Design review of a minibinder against a Streptomyces STAS domain-containing protein

Target, the Streptomyces STAS domain-containing protein: MYLSNYHIADRLVIEVPEIIDIANTGQVAAGLEDLLRAPAANGVVIDLRAPIITVAGLQTLLSCQRTAREHGVTLSVAADRPMVRKAFRLTGVHRTIPVHSSLADALAAA

Starting binder: DDDIWFGLRYRRGVVEVEPLPASSAMSYRSAPYGQEAVAADSREQARAQGRRRLDFERRRFPDA

Co-folded model of the target and the binder:
């Protein structure tokens, strides 16, 4: 699956345009992993704009964190929906993958 | 409040929605006969996600 992406300074931003769910998680994971293997950047920010998140989505992001770690690349998430950030917190995923309320905050934290 | 998680069960074109505790969300099984956990602001929003998945399955097998 093609995922729109661009660089800001030394960071790669990857846009995930829709809800990651059981129907598309394999395609999204493949797209993310391809970018994570050679990001041409010191860090990657995944920009989640969807109004909800599924467990399939969280598991995809955890797999991507493993891939990023294997390639020496930092990974964080920007999620502008408070309910999505709450889902990271309640499952504890935020302890593994930093999550920020905006892309600007995610970029500044690095 | 931890009641943002919903389990979706898919049976013969119907989405059944049940609230889930957050502690159960990551272990809520996704299988071919179909359970999926979703975090949403409401039961209605969770059901809408379930309908999106059913529409995807229908497109893959339009005559099934």
């Amino acid at each position: 699956m093609y995922l729109s992406n661009y660089h800001i300074a030394d960071r790669l931003v990857i846009e995930v345009p829709e809800i990651i769910d059981i129907a598309n998680t394999g395609q999204v994971a493949a797209g993310l992993e391809d970018l994570l293997r050679a990001p041409a950047a010191n860090g990657v920010v995944i920009d989640l704009r969807a109004p909800i998140i599924t467990v399939a989505g969280l598991q995809t992001l955890l797999s991507c964190q493993r891939t990023a770690r294997e390639h020496g690349v930092t990974l964080s998430v920007a999620a502008d929906r408070p309910m999505v950030r709450k889902a990271f917190r309640l499952t504890g995923v935020h302890r593994t993958i930093p999550v920020h309320s905006s892309l600007a905050d995610a970029l500044a934290a690095a | 409040d931890d009641d943002i998680w919903f389990g979706l069960r898919y049976r013969r074109g119907v989405v059944e929605v049940e609230p889930l505790p957050a502690s159960s969300a990551m272990s809520y099984r996704s299988a071919p006969y179909g359970q999926e956990a979703v975090a949403a602001d409401s039961r209605e929003q969770a059901r809408a996600q379930g309908r999106r998945r059913l529409d995807f399955e229908r497109r893959r097998f339009p005559d099934a």

Nothing here is measured experimentally; all structures and binding effects are computational predictions.

The first candidate is A31→E + D55→P, in a binder loop and helix 2, where neither residue steadily touches the target. Predicted affinity improves, and this becomes the current lead. E31 only grazes target I22 and P55 makes no lasting contact, so the interface does not explain the gain.

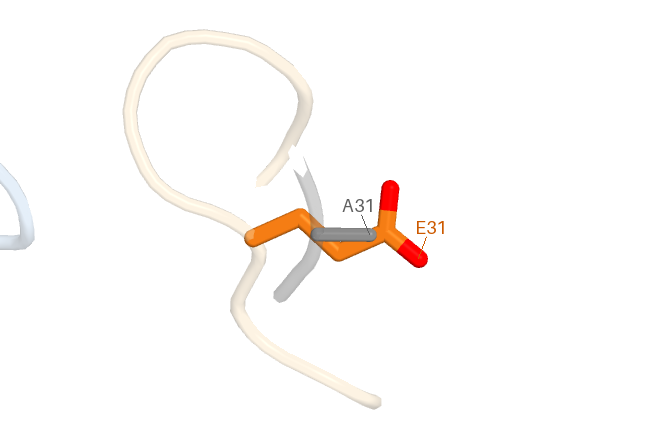
A31→E, with no target residue near enough to draw; close-ups show old side chains in gray, new ones in orange and target residues in blue. These views use one predicted model apiece and draw its polar contacts as dashes; the text counts only contacts that most of the models share.

E57→I replaces a helix 2 glutamate with no stable target contact. Modelled binding is judged far better than the current lead's, and the substitution is carried forward. I57 rests against target I22 and A23, while binder Y10 reaches I22 and A40 reaches I52, though contacts with target L58 and L90 are lost. A branched hydrocarbon probably suits this nonpolar loop patch better than a charge that is costly to bury.

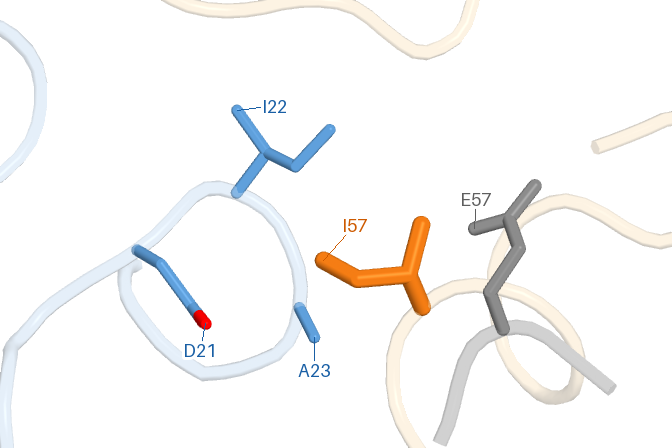
E57→I beside target D21, I22 and A23, with the old binder laid onto the new pose.

Q45→V changes a helix 2 residue lying against target I52. The predicted effect on binding is strongly unfavorable. No reliable pose emerges, leaving the cause uncertain; valine may lack the reach of glutamine, and it is a poorer helix former.

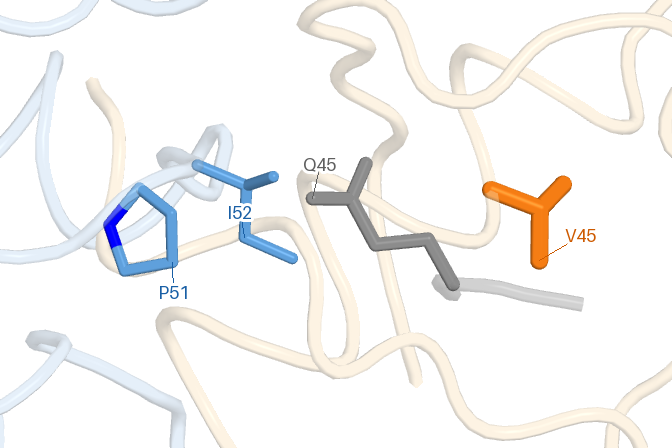
Q45→V near target P51 and I52, with the variant laid onto the earlier pose.

D2→F + A37→F alters a loop residue that brushes target L90 and a strand 3 residue that meets target V55 through packing and a backbone hydrogen bond. The binder is expected to grip far more loosely than the current lead. F2 finds no steady partner, and F37 keeps both interactions, but binder M26 loses V55. The ring may crowd that spot, although neither substitution is tested alone.

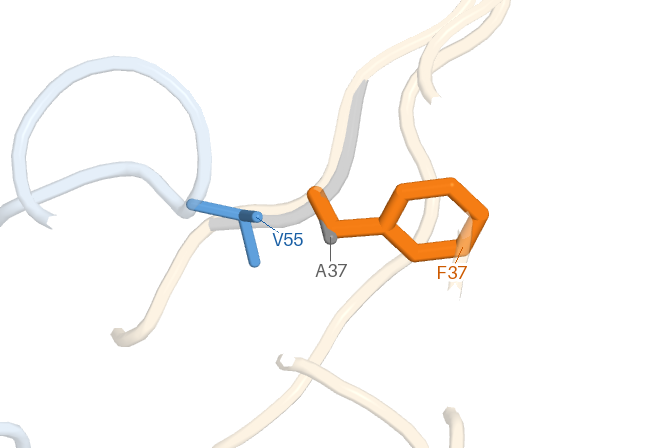
A37→F beside target V55.

In W5→F + R53→H, the strand 1 tryptophan covers target V55, A87 and T91, and the helix 2 arginine touches target I19 and forms a salt bridge with D21. Predicted affinity is reduced. F5 trades V55 for L90, while H53 hydrogen-bonds to D21 but gives up I19 and the salt bridge. The smaller ring, the lost charge pair or both could be responsible.

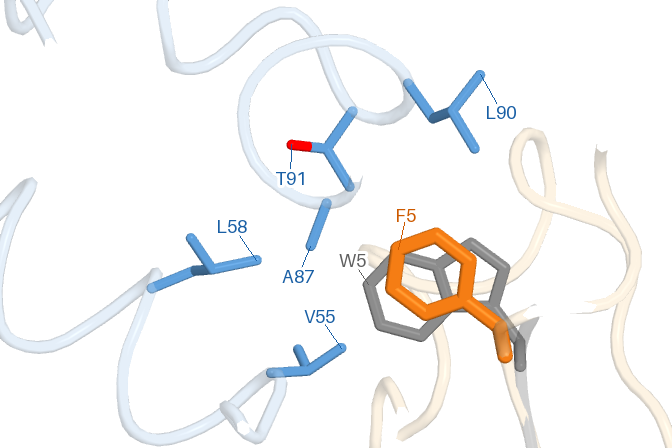
W5→F among target V55, L58, A87, L90 and T91.

D2→L + W5→N changes the aspartate at the edge of target L90 and the same tryptophan. Computed binding is far worse than the current lead's. The model cannot place the binder with confidence. Plausibly, a small polar amide cannot cover the largely nonpolar helical surface under W5, though L2 may contribute.

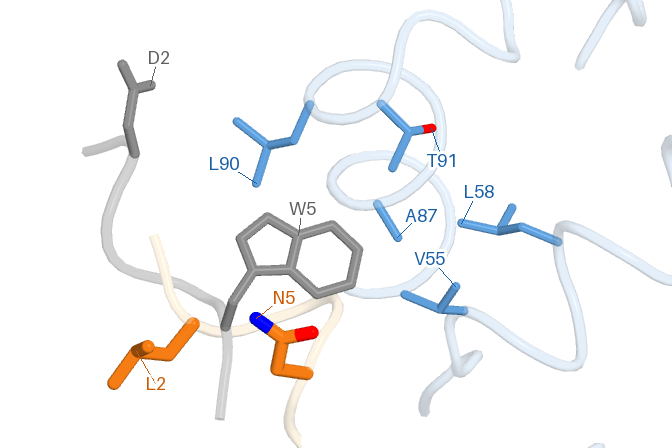
D2→L + W5→N near target V55, L58, A87, L90 and T91.

S24→R lengthens a helix 1 residue that has no steady target partner. Its predicted effect on binding is essentially null, and it is not kept. The arginine finds no partner either, which suggests that this position lies outside the interface.

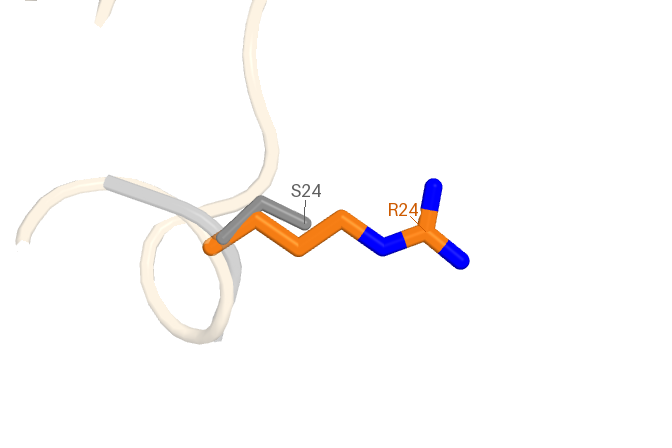
S24→R, with no target residue near enough to draw.

Y28→F removes a hydroxyl from another helix 1 residue without lasting target contact. The binder is expected to hold about as tightly as the current lead, which stays in place. F28 remains off the target, so the hydroxyl seems unimportant here; a contact between binder A39 and target M83 appears without evident benefit.

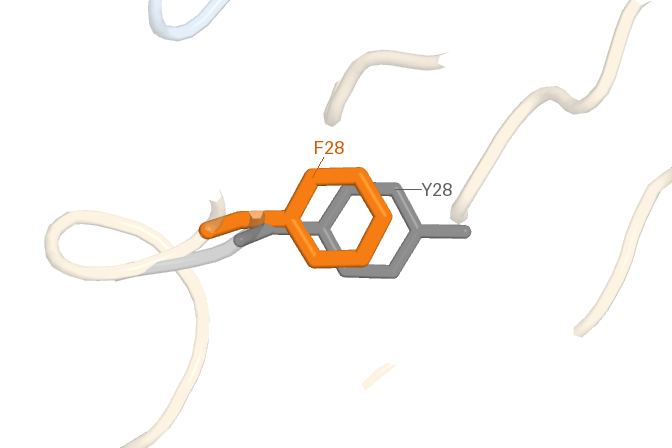
Y28→F, with no target residue near enough to draw.

E36→F + I57→Y changes two neighbors of target I22. In strand 3, E36 touches I22 and hydrogen-bonds to its backbone while sitting against the like-charged target D21; I57 covers I22 and A23. Predicted affinity drops sharply. Both rings touch I22, but the hydrogen bond and the A23 contact from position 57 disappear. Nonpolar bulk alone apparently cannot replace those specific interactions.

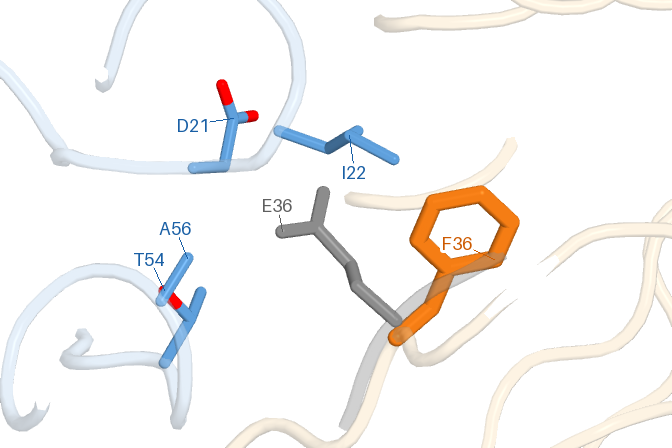
E36→F near target D21, I22, T54 and A56.

E36→R + A37→V reverses the charge beside target D21 and enlarges the alanine against V55. Against the current lead, modelled binding is judged far worse. R36 forms a salt bridge with D21 and V37 keeps its V55 interactions, but position 36 loses I22 altogether. Both replacements of E36 forfeit the hydrogen bond to that backbone, so it may matter more than the nearby repulsion, although each comes with a second substitution.

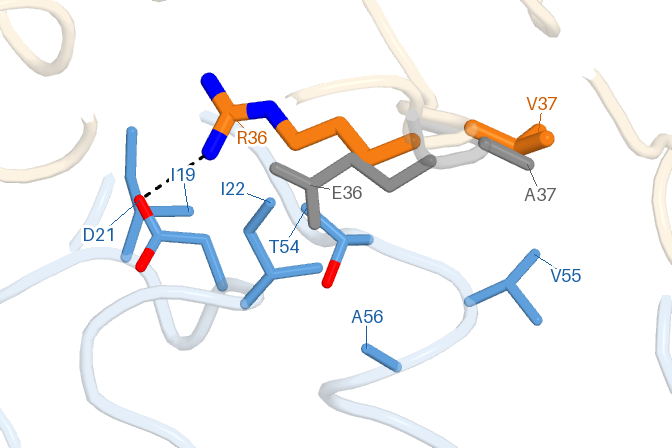
E36→R + A37→V near target I19, D21, I22, T54, V55 and A56.

R60→Q + F61→W alters the end of helix 2 and the following loop, which touch target A23 and I22 respectively. The computed effect on binding is neutral, and the current lead stands. Both contacts survive, and Q60 adds a hydrogen bond to the A23 backbone. This edge seems to tolerate changes that preserve its packing.

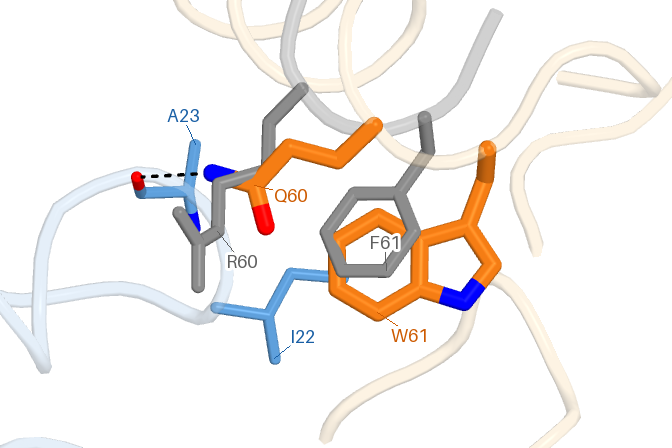
R60→Q + F61→W beside target I22 and A23.

W5→Y + R53→Y revisits the tryptophan on target V55, A87 and T91 and the arginine on I19 and D21. The predicted grip is much looser than the current lead's. Y5 retains those contacts and adds a hydrogen bond to the A87 backbone, while Y53 hydrogen-bonds to D21 without the salt bridge or I19. Binder I4 also loses target M83. The new hydrogen bonds apparently do not repay the losses.

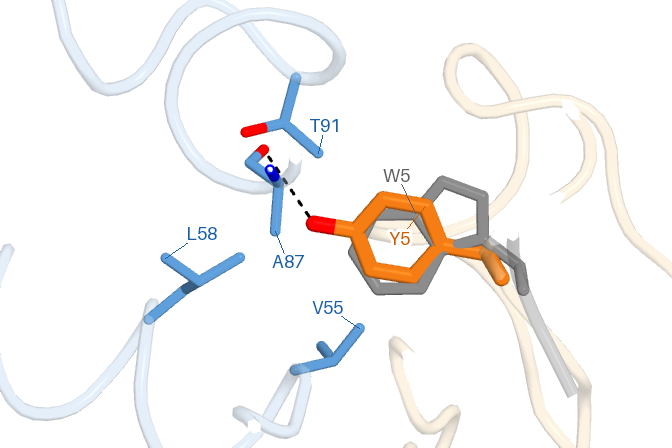
W5→Y among target V55, L58, A87 and T91.

V14→R + P32→S changes strand 2 and a loop, at positions with no consistent target contact. Predicted affinity improves, making this the current lead. Neither new residue engages the target, but binder R29 now lies against target I22 and A56 and hydrogen-bonds to Q59, while M26 loses T91. Removing the proline may let the loop bring R29 into place, though the two substitutions are not separated.

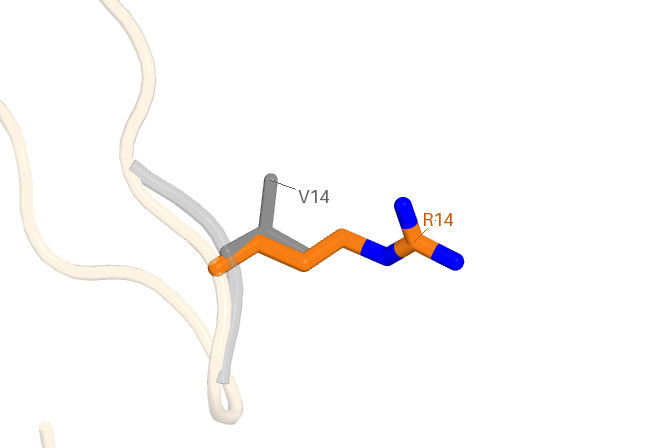
V14→R, with no target residue near enough to draw.

A39→F + I57→Y replaces the strand 3 alanine that touches target M83 and pairs with the I53 backbone, along with the isoleucine on I22 and A23. Modelled binding is far worse than the current lead's. No dependable pose is found. A ring may not fit beside the paired backbones, and Y57, now present in two poor candidates, is also suspect.

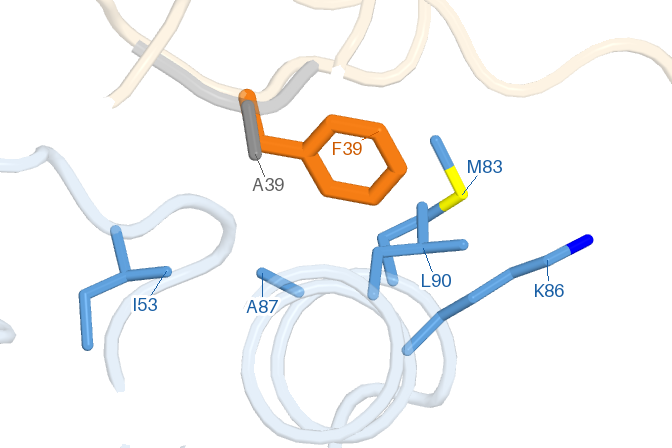
A39→F near target I53, M83, K86, A87 and L90.

I4→W + R53→T changes the loop isoleucine nestled among target M83, K86, A87 and L90, and the arginine on I19 and D21. The predicted effect is heavily unfavorable. Of those partners W4 keeps only M83, and T53 touches I22 and hydrogen-bonds to D21 without a salt bridge. Tryptophan probably fits this site poorly, but the lost charge pair may share the blame.

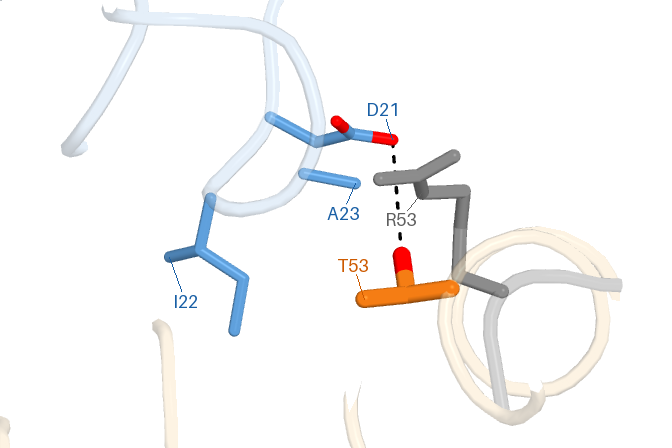
R53→T near target D21, I22 and A23, with the old binder laid onto the new pose.

R52→F + R53→W replaces the helix 2 arginines that form salt bridges with target E18 and D21. The binder is expected to grip more loosely than the current lead. The pose shifts: F52 meets target P51, I52 and M83, and W53 meets I19 and I52 and hydrogen-bonds to D21. Binder Y10, R29 and E31 all leave target I22. The added packing seems not to offset these losses and the missing salt bridges.

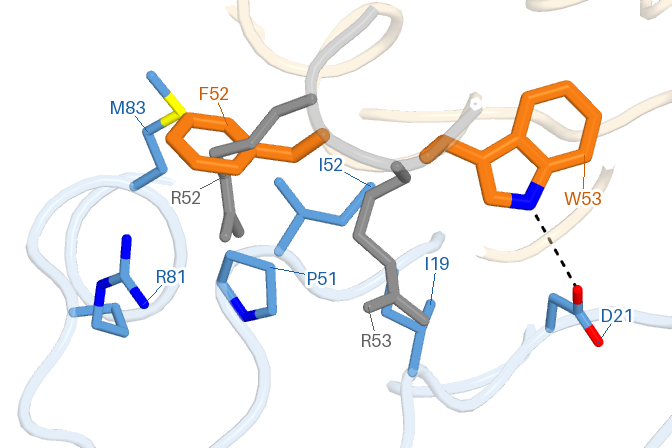
R52→F + R53→W near target I19, D21, P51, I52, R81 and M83, with the old binder laid onto the new pose.

A25→N + F61→R changes a helix 1 alanine that skims target V55 and the loop phenylalanine on I22. Predicted affinity falls steeply. With no trustworthy pose, the cause is open, but both substitutions bring polar groups toward nonpolar target side chains.

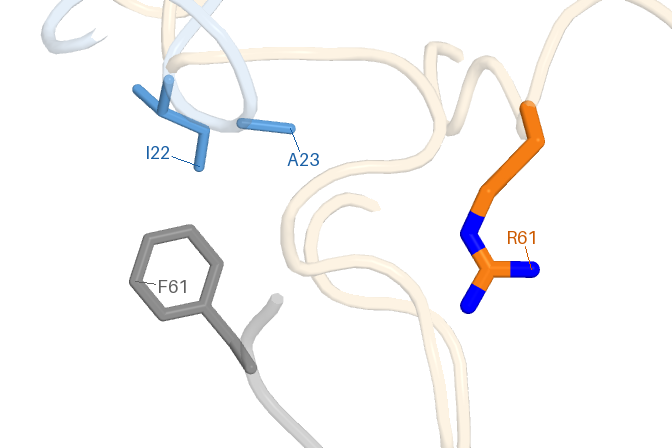
F61→R near target I22 and A23, with the variant laid onto the earlier pose.

The best design overall carries V14→R + A31→E + P32→S + D55→P + E57→I. Its interface is modelled with confidence, and it is predicted to bind far better than the starting binder.

Final binder: DDDIWFGLRYRRGRVEVEPLPASSAMSYRSESYGQEAVAADSREQARAQGRRRLPFIRRRFPDA

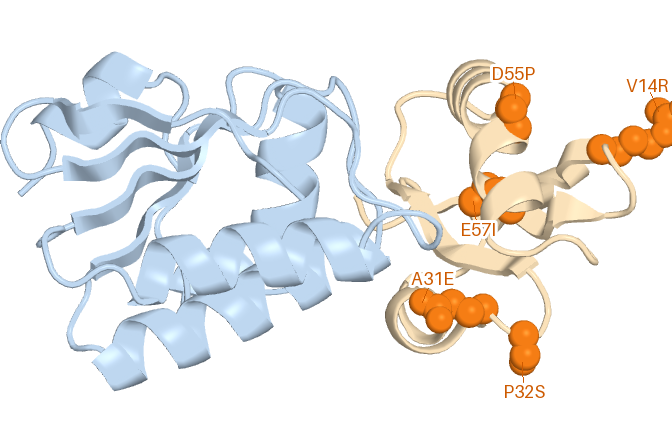
The final complex, with the target pale blue, the binder pale orange and side chains that differ from the start as orange spheres.

The predictions favor nonpolar cover for target I22 and A23, most clearly from isoleucine at binder position 57, supported by Y10, R29 and an aromatic residue at 61. They favor strand 3 pairing with the backbone of target I53 and V55, with small alanines at 37 and 39, and E36 hydrogen-bonded to the I22 backbone. Binder I4 and W5 suit the helical surface around target V55, M83, A87, L90 and T91, Q45 suits target I52, and R52 and R53 supply positive partners for target E18 and D21.

The predictions argue against bulky rings on strand 3, valine at 45, small polar residues at 5, and trading the arginine salt bridges for packing or neutral hydrogen bonds. Apart from E57→I and Q45→V, these preferences rest on paired substitutions and modelled contacts, so they remain inferences.